# Antibody Fv design against a bacterial DUF4258 domain-containing protein

The target is a bacterial DUF4258 domain-containing protein, and the sequence used may be one domain of it. The binding site combines loops, strands and part of a helix, and is rich in charged side chains.

Target sequence: MARRDFEYLSELYDIETIAQGTGVRARHILNRQFGKKYKWFKKKGKALIQYSDGRIVEAEIHWFEARGIGRVDEKSIKELN

Starting Fv: VH: EVQLVQSGAEVKKPGESLKISCKGSGYTVTDVYMGWVRQMPGKGLEWMGIIYLGDSDTRYSPSFQGQVTISADKSITTAYLQWSSLKASDTAMYYCARESFITRVRLGYWGQGTLVTVSS VL: DIVMTQTPLSSPVTLGQPASISCRSSQSLLDIDGDNRLSWLQQRPGQPPRLLIYKGSKRVSGVPDRFSGSGAGTDFTLKISRVEAEDVGVYYCMQDYGASITFGGGTKVEIK

Predicted structure:
Amino acid sequence: MARRDFEYLSELYDIETIAQGTGVRARHILNRQFGKKYKWFKKKGKALIQYSDGRIVEAEIHWFEARGIGRVDEKSIKELN
Amino acid sequence: EVQLVQSGAEVKKPGESLKISCKGSGYTVTDVYMGWVRQMPGKGLEWMGIIYLGDSDTRYSPSFQGQVTISADKSITTAYLQWSSLKASDTAMYYCARESFITRVRLGYWGQGTLVTVSS
Amino acid sequence: DIVMTQTPLSSPVTLGQPASISCRSSQSLLDIDGDNRLSWLQQRPGQPPRLLIYKGSKRVSGVPDRFSGSGAGTDFTLKISRVEAEDVGVYYCMQDYGASITFGGGTKVEIK
């Protein structure tokens, strides 16, 4: 279950690109928000996070980013034990 | 912890070239943005540009496009700022900054600064 | 580029009294995540800038709770509830919503 209600407690690590360019399905929405002419990447990484309910977990985080804009739409996708 | 250590102060003459550096430590990740900021004596902060270490994709402020070169060597987590021909008006403090993943701020961690003095 | 307008230019404050710094952007800084891409930096005399507040209102770990950020969209405020001697310096707002990063002009906080 994707969650957005978290804060980072650590820096991201094990960062990987999952999709880029035309492989980023959400790019149409992102282009509407930020304008055209950005190359979008979908990435994942791991971090220690705290949810709004106070739980602290290590999680896999997914997000989109573009050079010049930075990271947007960060979600916790799965918890790592 | 994340630390940015910049190269030492420089005293130069107009027309000389210069390359200053910013080495990151306390991390090994190369999927990170690093930027450069100018502060002229007694003035505020001016963003010069930003580079993604992973592929060296570089973006410049319109005011600095064509005026400086930003580059990186990801194998040593180092970003560079370079002039081909210095002017007296380039006299300033130059800061590097690295993206903070915790805060999502692109200029989240700051180096100590490099003072560049250009005078006849 | 997004223009950042910061007031006042100078804020002389009696030790232990509050200070308030305003920052206005030429367009909304609210991103698709619902976060305001507005940060506050502190630059003490002779030191590099450091990040105090991010996302408009969140304190960086280790920043004293006398610093608070508020506002949304285009209007933001940094408050220092009780100014201490170590708070002397210049404070900048900074946006990183757009492709270009821009700063406010700075506010010098001094002890009277």

Binder residues are marked HC (heavy chain) or LC (light chain), and unmarked residues belong to the target. Numbering is sequential along each chain and follows no antibody scheme. At the start, CDR-H3 reaches both the loop around E11 and the stretch around R71, CDR-H2 meets R67, and the LC touches Q33 and F34.

All structures and effects on binding described here are computed, and none is measured. Each variant is made from, and compared with, the best design so far, called the template.

## HC F101->H

HC F101->H in CDR-H3 is predicted to stabilize the complex. Phenylalanine lies against E11, L12, I15 and R71, and its backbone hydrogen-bonds to E11 and R71. Histidine keeps those bonds and gives up some packing, but adds hydrogen bonds to E11 and the L12 backbone. A polar ring seems to suit this acidic loop better, and the variant becomes the template.

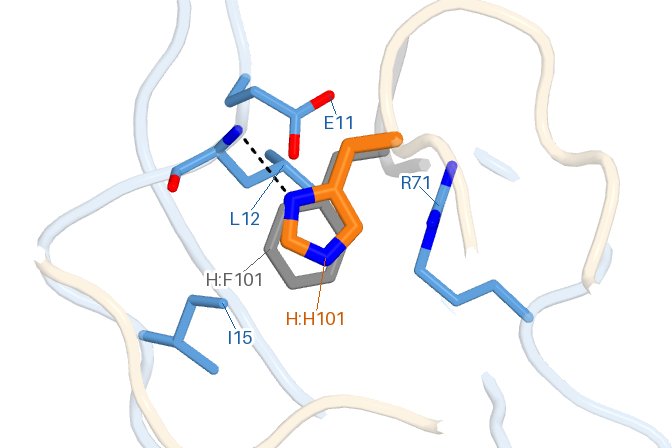
HC F101->H with target E11, L12, I15 and R71, showing the old side chain in gray, the new one in orange and the target in blue. Only one of the repeated predictions is pictured each time, with dashes for its possible hydrogen bonds; the text goes by what most predictions agree on, which may be fewer bonds.

## HC Y52->R

The CDR-H2 variant HC Y52->R scores far below the template. Tyrosine hydrogen-bonds to K43 and rests against R67. Arginine instead touches F41 and forms a salt bridge with E65, but brings its positive charge close to K43. Repulsion and the lost contacts probably outweigh the new pairing.

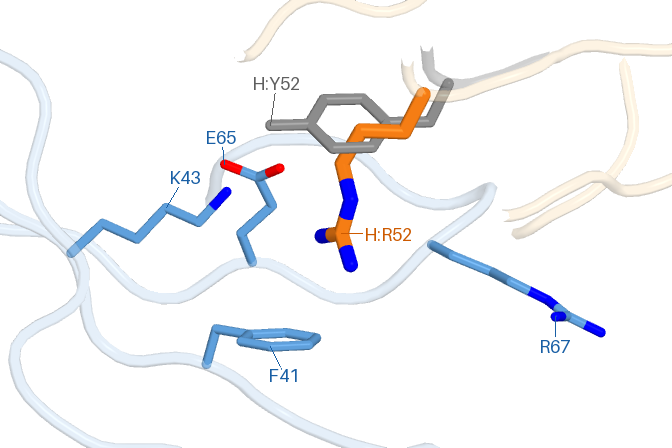
HC Y52->R among target F41, K43, E65 and R67.

## HC R98->K

With HC R98->K in CDR-H3, the Fv is expected to be a weaker binder. Arginine forms a salt bridge with E11, which the shorter lysine hardly reaches, and neighbouring HC E99 loses its bridge to R71. Positive charge alone appears insufficient without arginine's reach.

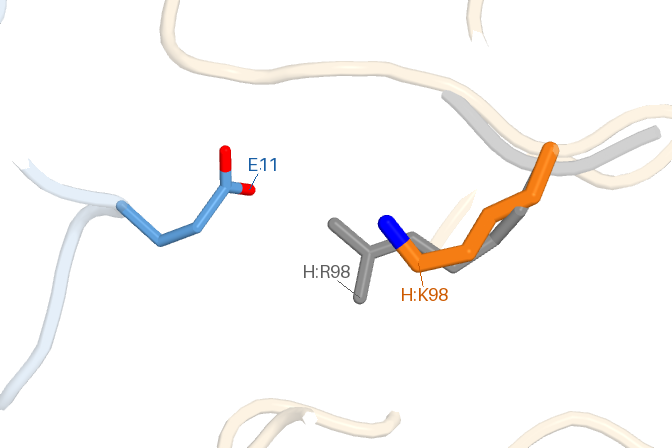
HC R98->K beside target E11.

## HC R104->E

Reversing a CDR-H3 charge with HC R104->E is predicted to be damaging. Arginine hydrogen-bonds to the R71 backbone and pairs with E74. Glutamate makes salt bridges with R4 and R71, but drops the backbone bond and sits near the like charge of E74. Either cost could explain the result, as could contacts lost elsewhere with E65 and R67.

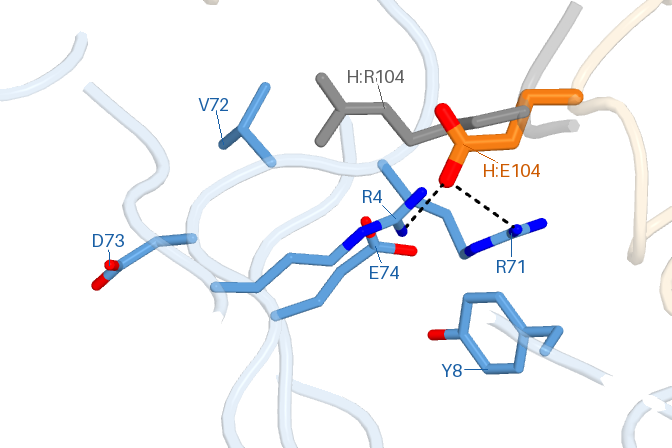
HC R104->E with target R4, Y8 and R71 to E74.

## HC Y109->R

HC Y109->R, at the end of CDR-H3, scores level with the template. Tyrosine touches and hydrogen-bonds to E11, whereas arginine finds no lasting contact. The backbone bond from HC I102 to E11 also goes. The contacts do not explain why this costs so little, and the tyrosine stays.

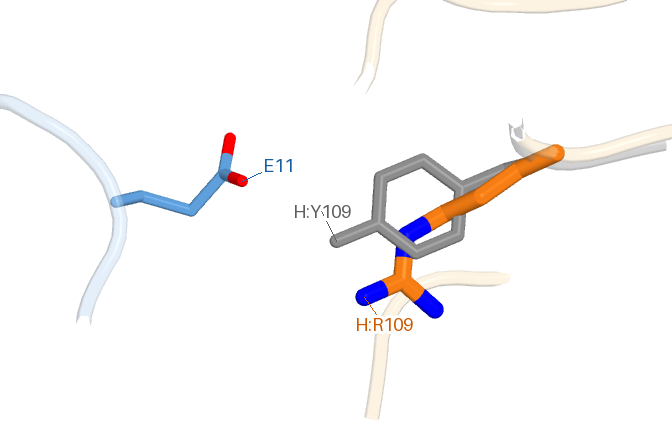
HC Y109->R and target E11.

## HC R104->N

HC R104->N is predicted to stabilize the complex greatly. Asparagine gives up the E74 salt bridge but still lies against R71 and bonds to its backbone. Elsewhere, LC R37 gains hydrogen bonds to the I69 and R71 backbones and HC Y33 meets G68, while HC E99 loses its bridge to R71.

A short, neutral amide may fit these mixed charges better than arginine or glutamate, and may leave room for LC R37. The mutation is carried forward.

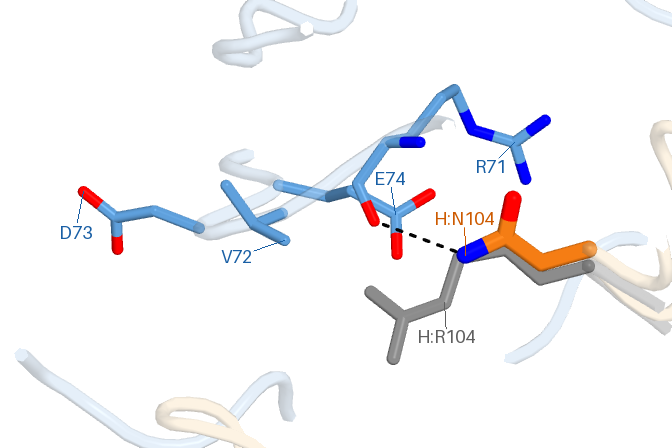
HC R104->N alongside target R71, V72, D73 and E74.

## HC Y52->F

HC Y52->F is predicted to be tolerated, with no clear gain, and is not kept. The ring still rests on R67, but removing the hydroxyl ends the hydrogen bond to K43. A new salt bridge from HC D31 to K43 may compensate. Taken with the arginine variant, this suggests that the ring matters more than the hydroxyl.

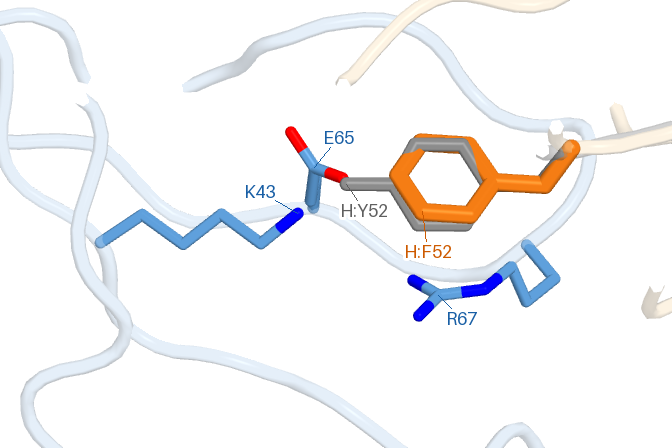
HC Y52->F near target K43, E65 and R67.

## HC I102->L

The CDR-H3 mutation HC I102->L leaves predicted binding about the same. Isoleucine covers Y8, L9 and S10, with a backbone hydrogen bond to E11. Leucine covers L9 to E11 without that bond. Either aliphatic shape seems to serve, and the template keeps isoleucine.

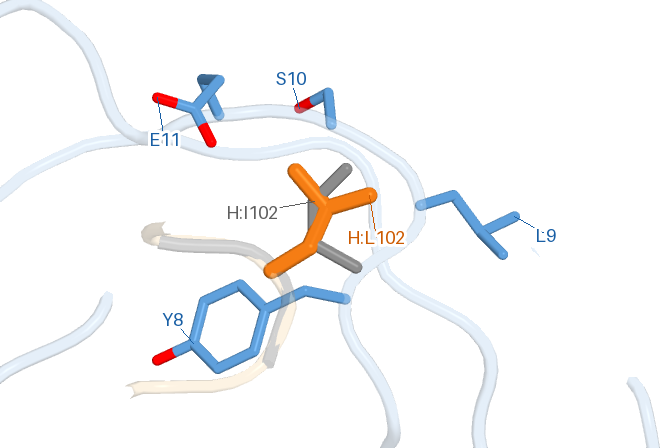
HC I102->L against target Y8, L9, S10 and E11.

## LC R37->M

LC R37->M in CDR-L1 is predicted to destabilize the complex severely. Arginine donates hydrogen bonds to the I69 and R71 backbones. Methionine has no side-chain donor and makes no persistent contact, and HC Y33 also loses contacts with E65 and G68. An uncharged, nonpolar side chain appears ill suited here.

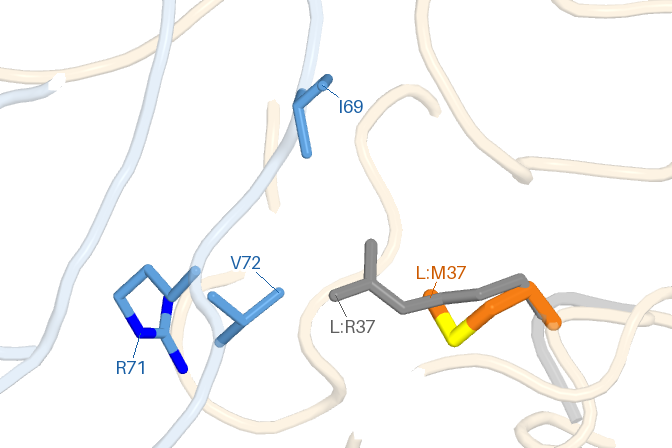
LC R37->M with target I69, R71 and V72.

## HC Y33->H

HC Y33->H in CDR-H1 scores above the template and replaces it. Histidine loses tyrosine's hydrogen bonds to E65 and the A66 backbone, yet stays against R67 and G68 and keeps the bond to the G68 backbone. Nearby, HC D31 gains a salt bridge with K43. The smaller ring may let the loop settle more favorably.

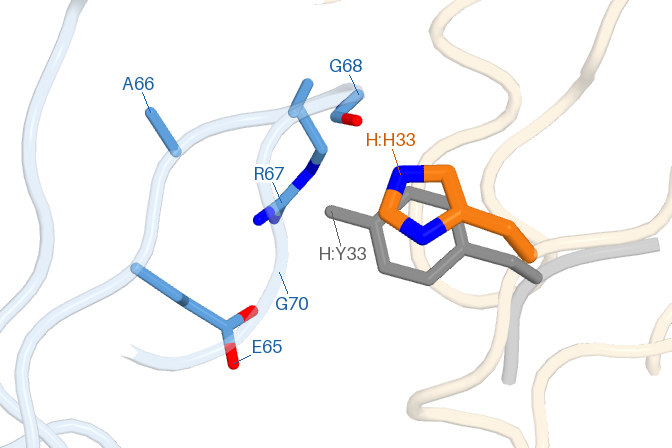
HC Y33->H beside target E65, A66, R67, G68 and G70.

## LC Y97->I

In CDR-L3, LC Y97->I is predicted to be neutral and is not adopted. Tyrosine hydrogen-bonds to the side chain and backbone of Q33 and leans on F34, while isoleucine only grazes F34 and I69. New packing between LC I32 and F34 may offset part of the loss.

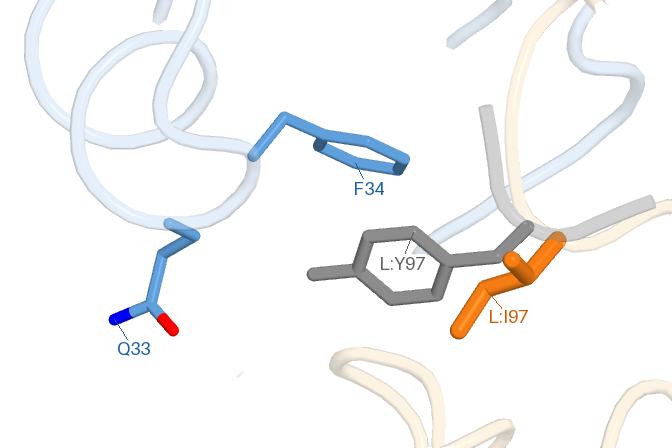
LC Y97->I near target Q33 and F34.

## LC Y97->A

LC Y97->A scores about the same as the template, which is retained. Alanine loses the bonds to Q33 and merely brushes F34. Since removing the whole ring has so little effect, its contacts with this helix probably contribute little.

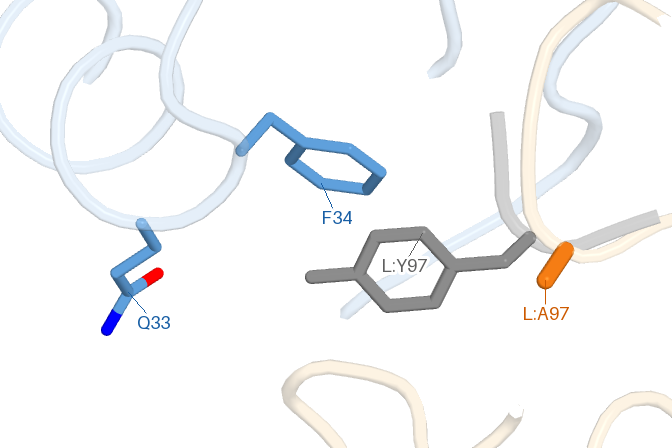
LC Y97->A with target Q33 and F34.

## HC H33->W

The HC H33->W variant is expected to be a much weaker binder. Tryptophan still touches R67 and G68 but lacks histidine's bond to the G68 backbone, and the salt bridge from HC D31 to K43 disappears. Despite gains elsewhere, including a bridge from HC D57 to R67, the ring is probably too bulky.

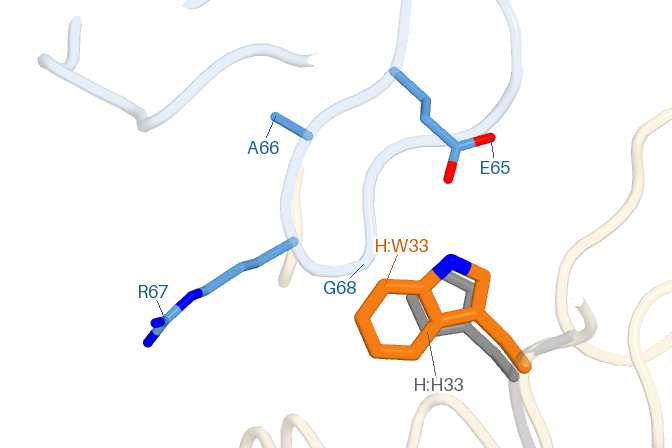
HC H33->W next to target E65, A66, R67 and G68.

## LC A99->N

LC A99->N in CDR-L3 is predicted to be tolerated without benefit. Alanine touches Y38 and G68, whereas asparagine touches only Y38. Its amide finds no hydrogen-bond partner on the target, and alanine remains.

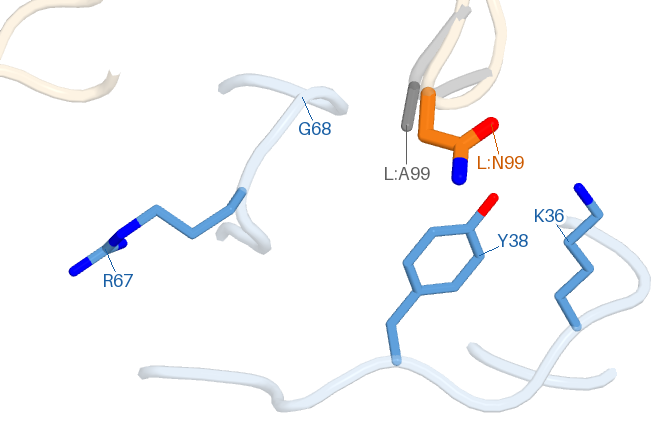
LC A99->N among target K36, Y38, R67 and G68.

## LC R37->K

LC R37->K scores on a par with the template and is not taken up. Lysine makes no consistent target contact, so arginine's bonds to the I69 and R71 backbones are lost. Methionine loses them too and fares far worse, though on an earlier template. Positive charge may therefore matter more here than those particular bonds.

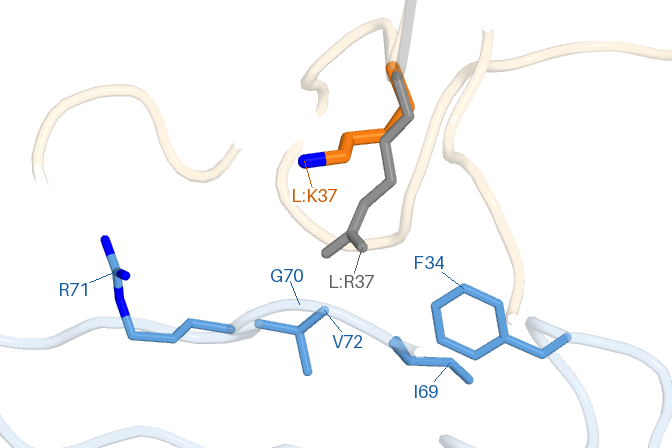
LC R37->K with target F34 and I69 to V72.

## HC D31->W

HC D31->W in CDR-H1 is predicted to destabilize the complex. Both side chains touch I15, but only aspartate pairs with K43. HC R106 and LC R37 also lose their bonds to the I69 backbone. The larger hydrophobic surface apparently cannot replace these polar contacts, so aspartate stays.

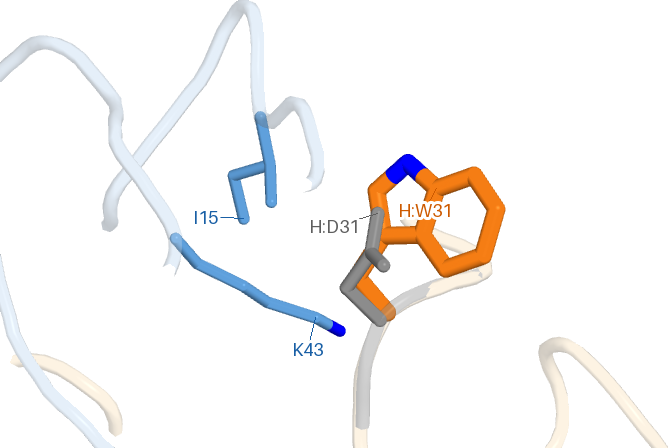
HC D31->W beside target I15 and K43.

## Combined HC Y33->H, HC F101->H and HC R104->N

The best design carries these three mutations and an unchanged LC. It scores far above the starting Fv, and its interface is predicted with confidence.

Final Fv: VH: EVQLVQSGAEVKKPGESLKISCKGSGYTVTDVHMGWVRQMPGKGLEWMGIIYLGDSDTRYSPSFQGQVTISADKSITTAYLQWSSLKASDTAMYYCARESHITNVRLGYWGQGTLVTVSS VL: DIVMTQTPLSSPVTLGQPASISCRSSQSLLDIDGDNRLSWLQQRPGQPPRLLIYKGSKRVSGVPDRFSGSGAGTDFTLKISRVEAEDVGVYYCMQDYGASITFGGGTKVEIK

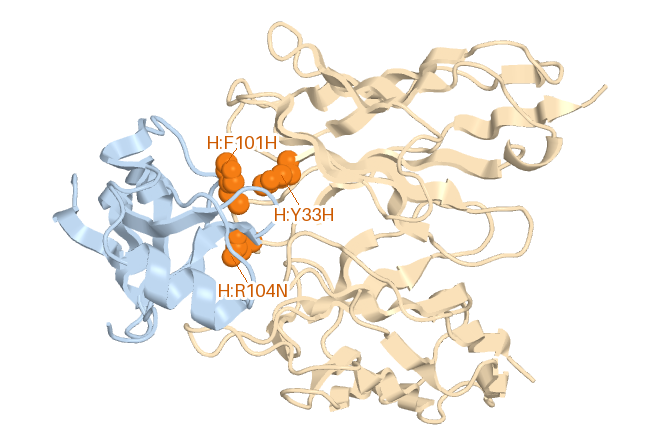
The whole final complex, with the target in pale blue, the binder in pale orange and the side chains that differ from the start as orange spheres.

## What this target wants from a binder

The predictions favor compact polar side chains that hydrogen-bond to the target's backbone: histidine at HC 101 for L12, histidine at HC 33 for G68, and asparagine at HC 104 for R71. Around these, they favor arginine at HC 98 for E11, aspartate at HC 31 for K43, an aromatic ring at HC 52 against R67, and a positive charge at LC 37. HC 102, HC 109, LC 97 and LC 99 accept the replacements tried without gain.

The models argue against tryptophan at HC 31 or HC 33, arginine at HC 52, lysine at HC 98, glutamate at HC 104 and methionine at LC 37. On this surface of mixed charges, the replacements that gain a salt bridge while approaching a like charge are predicted to weaken binding.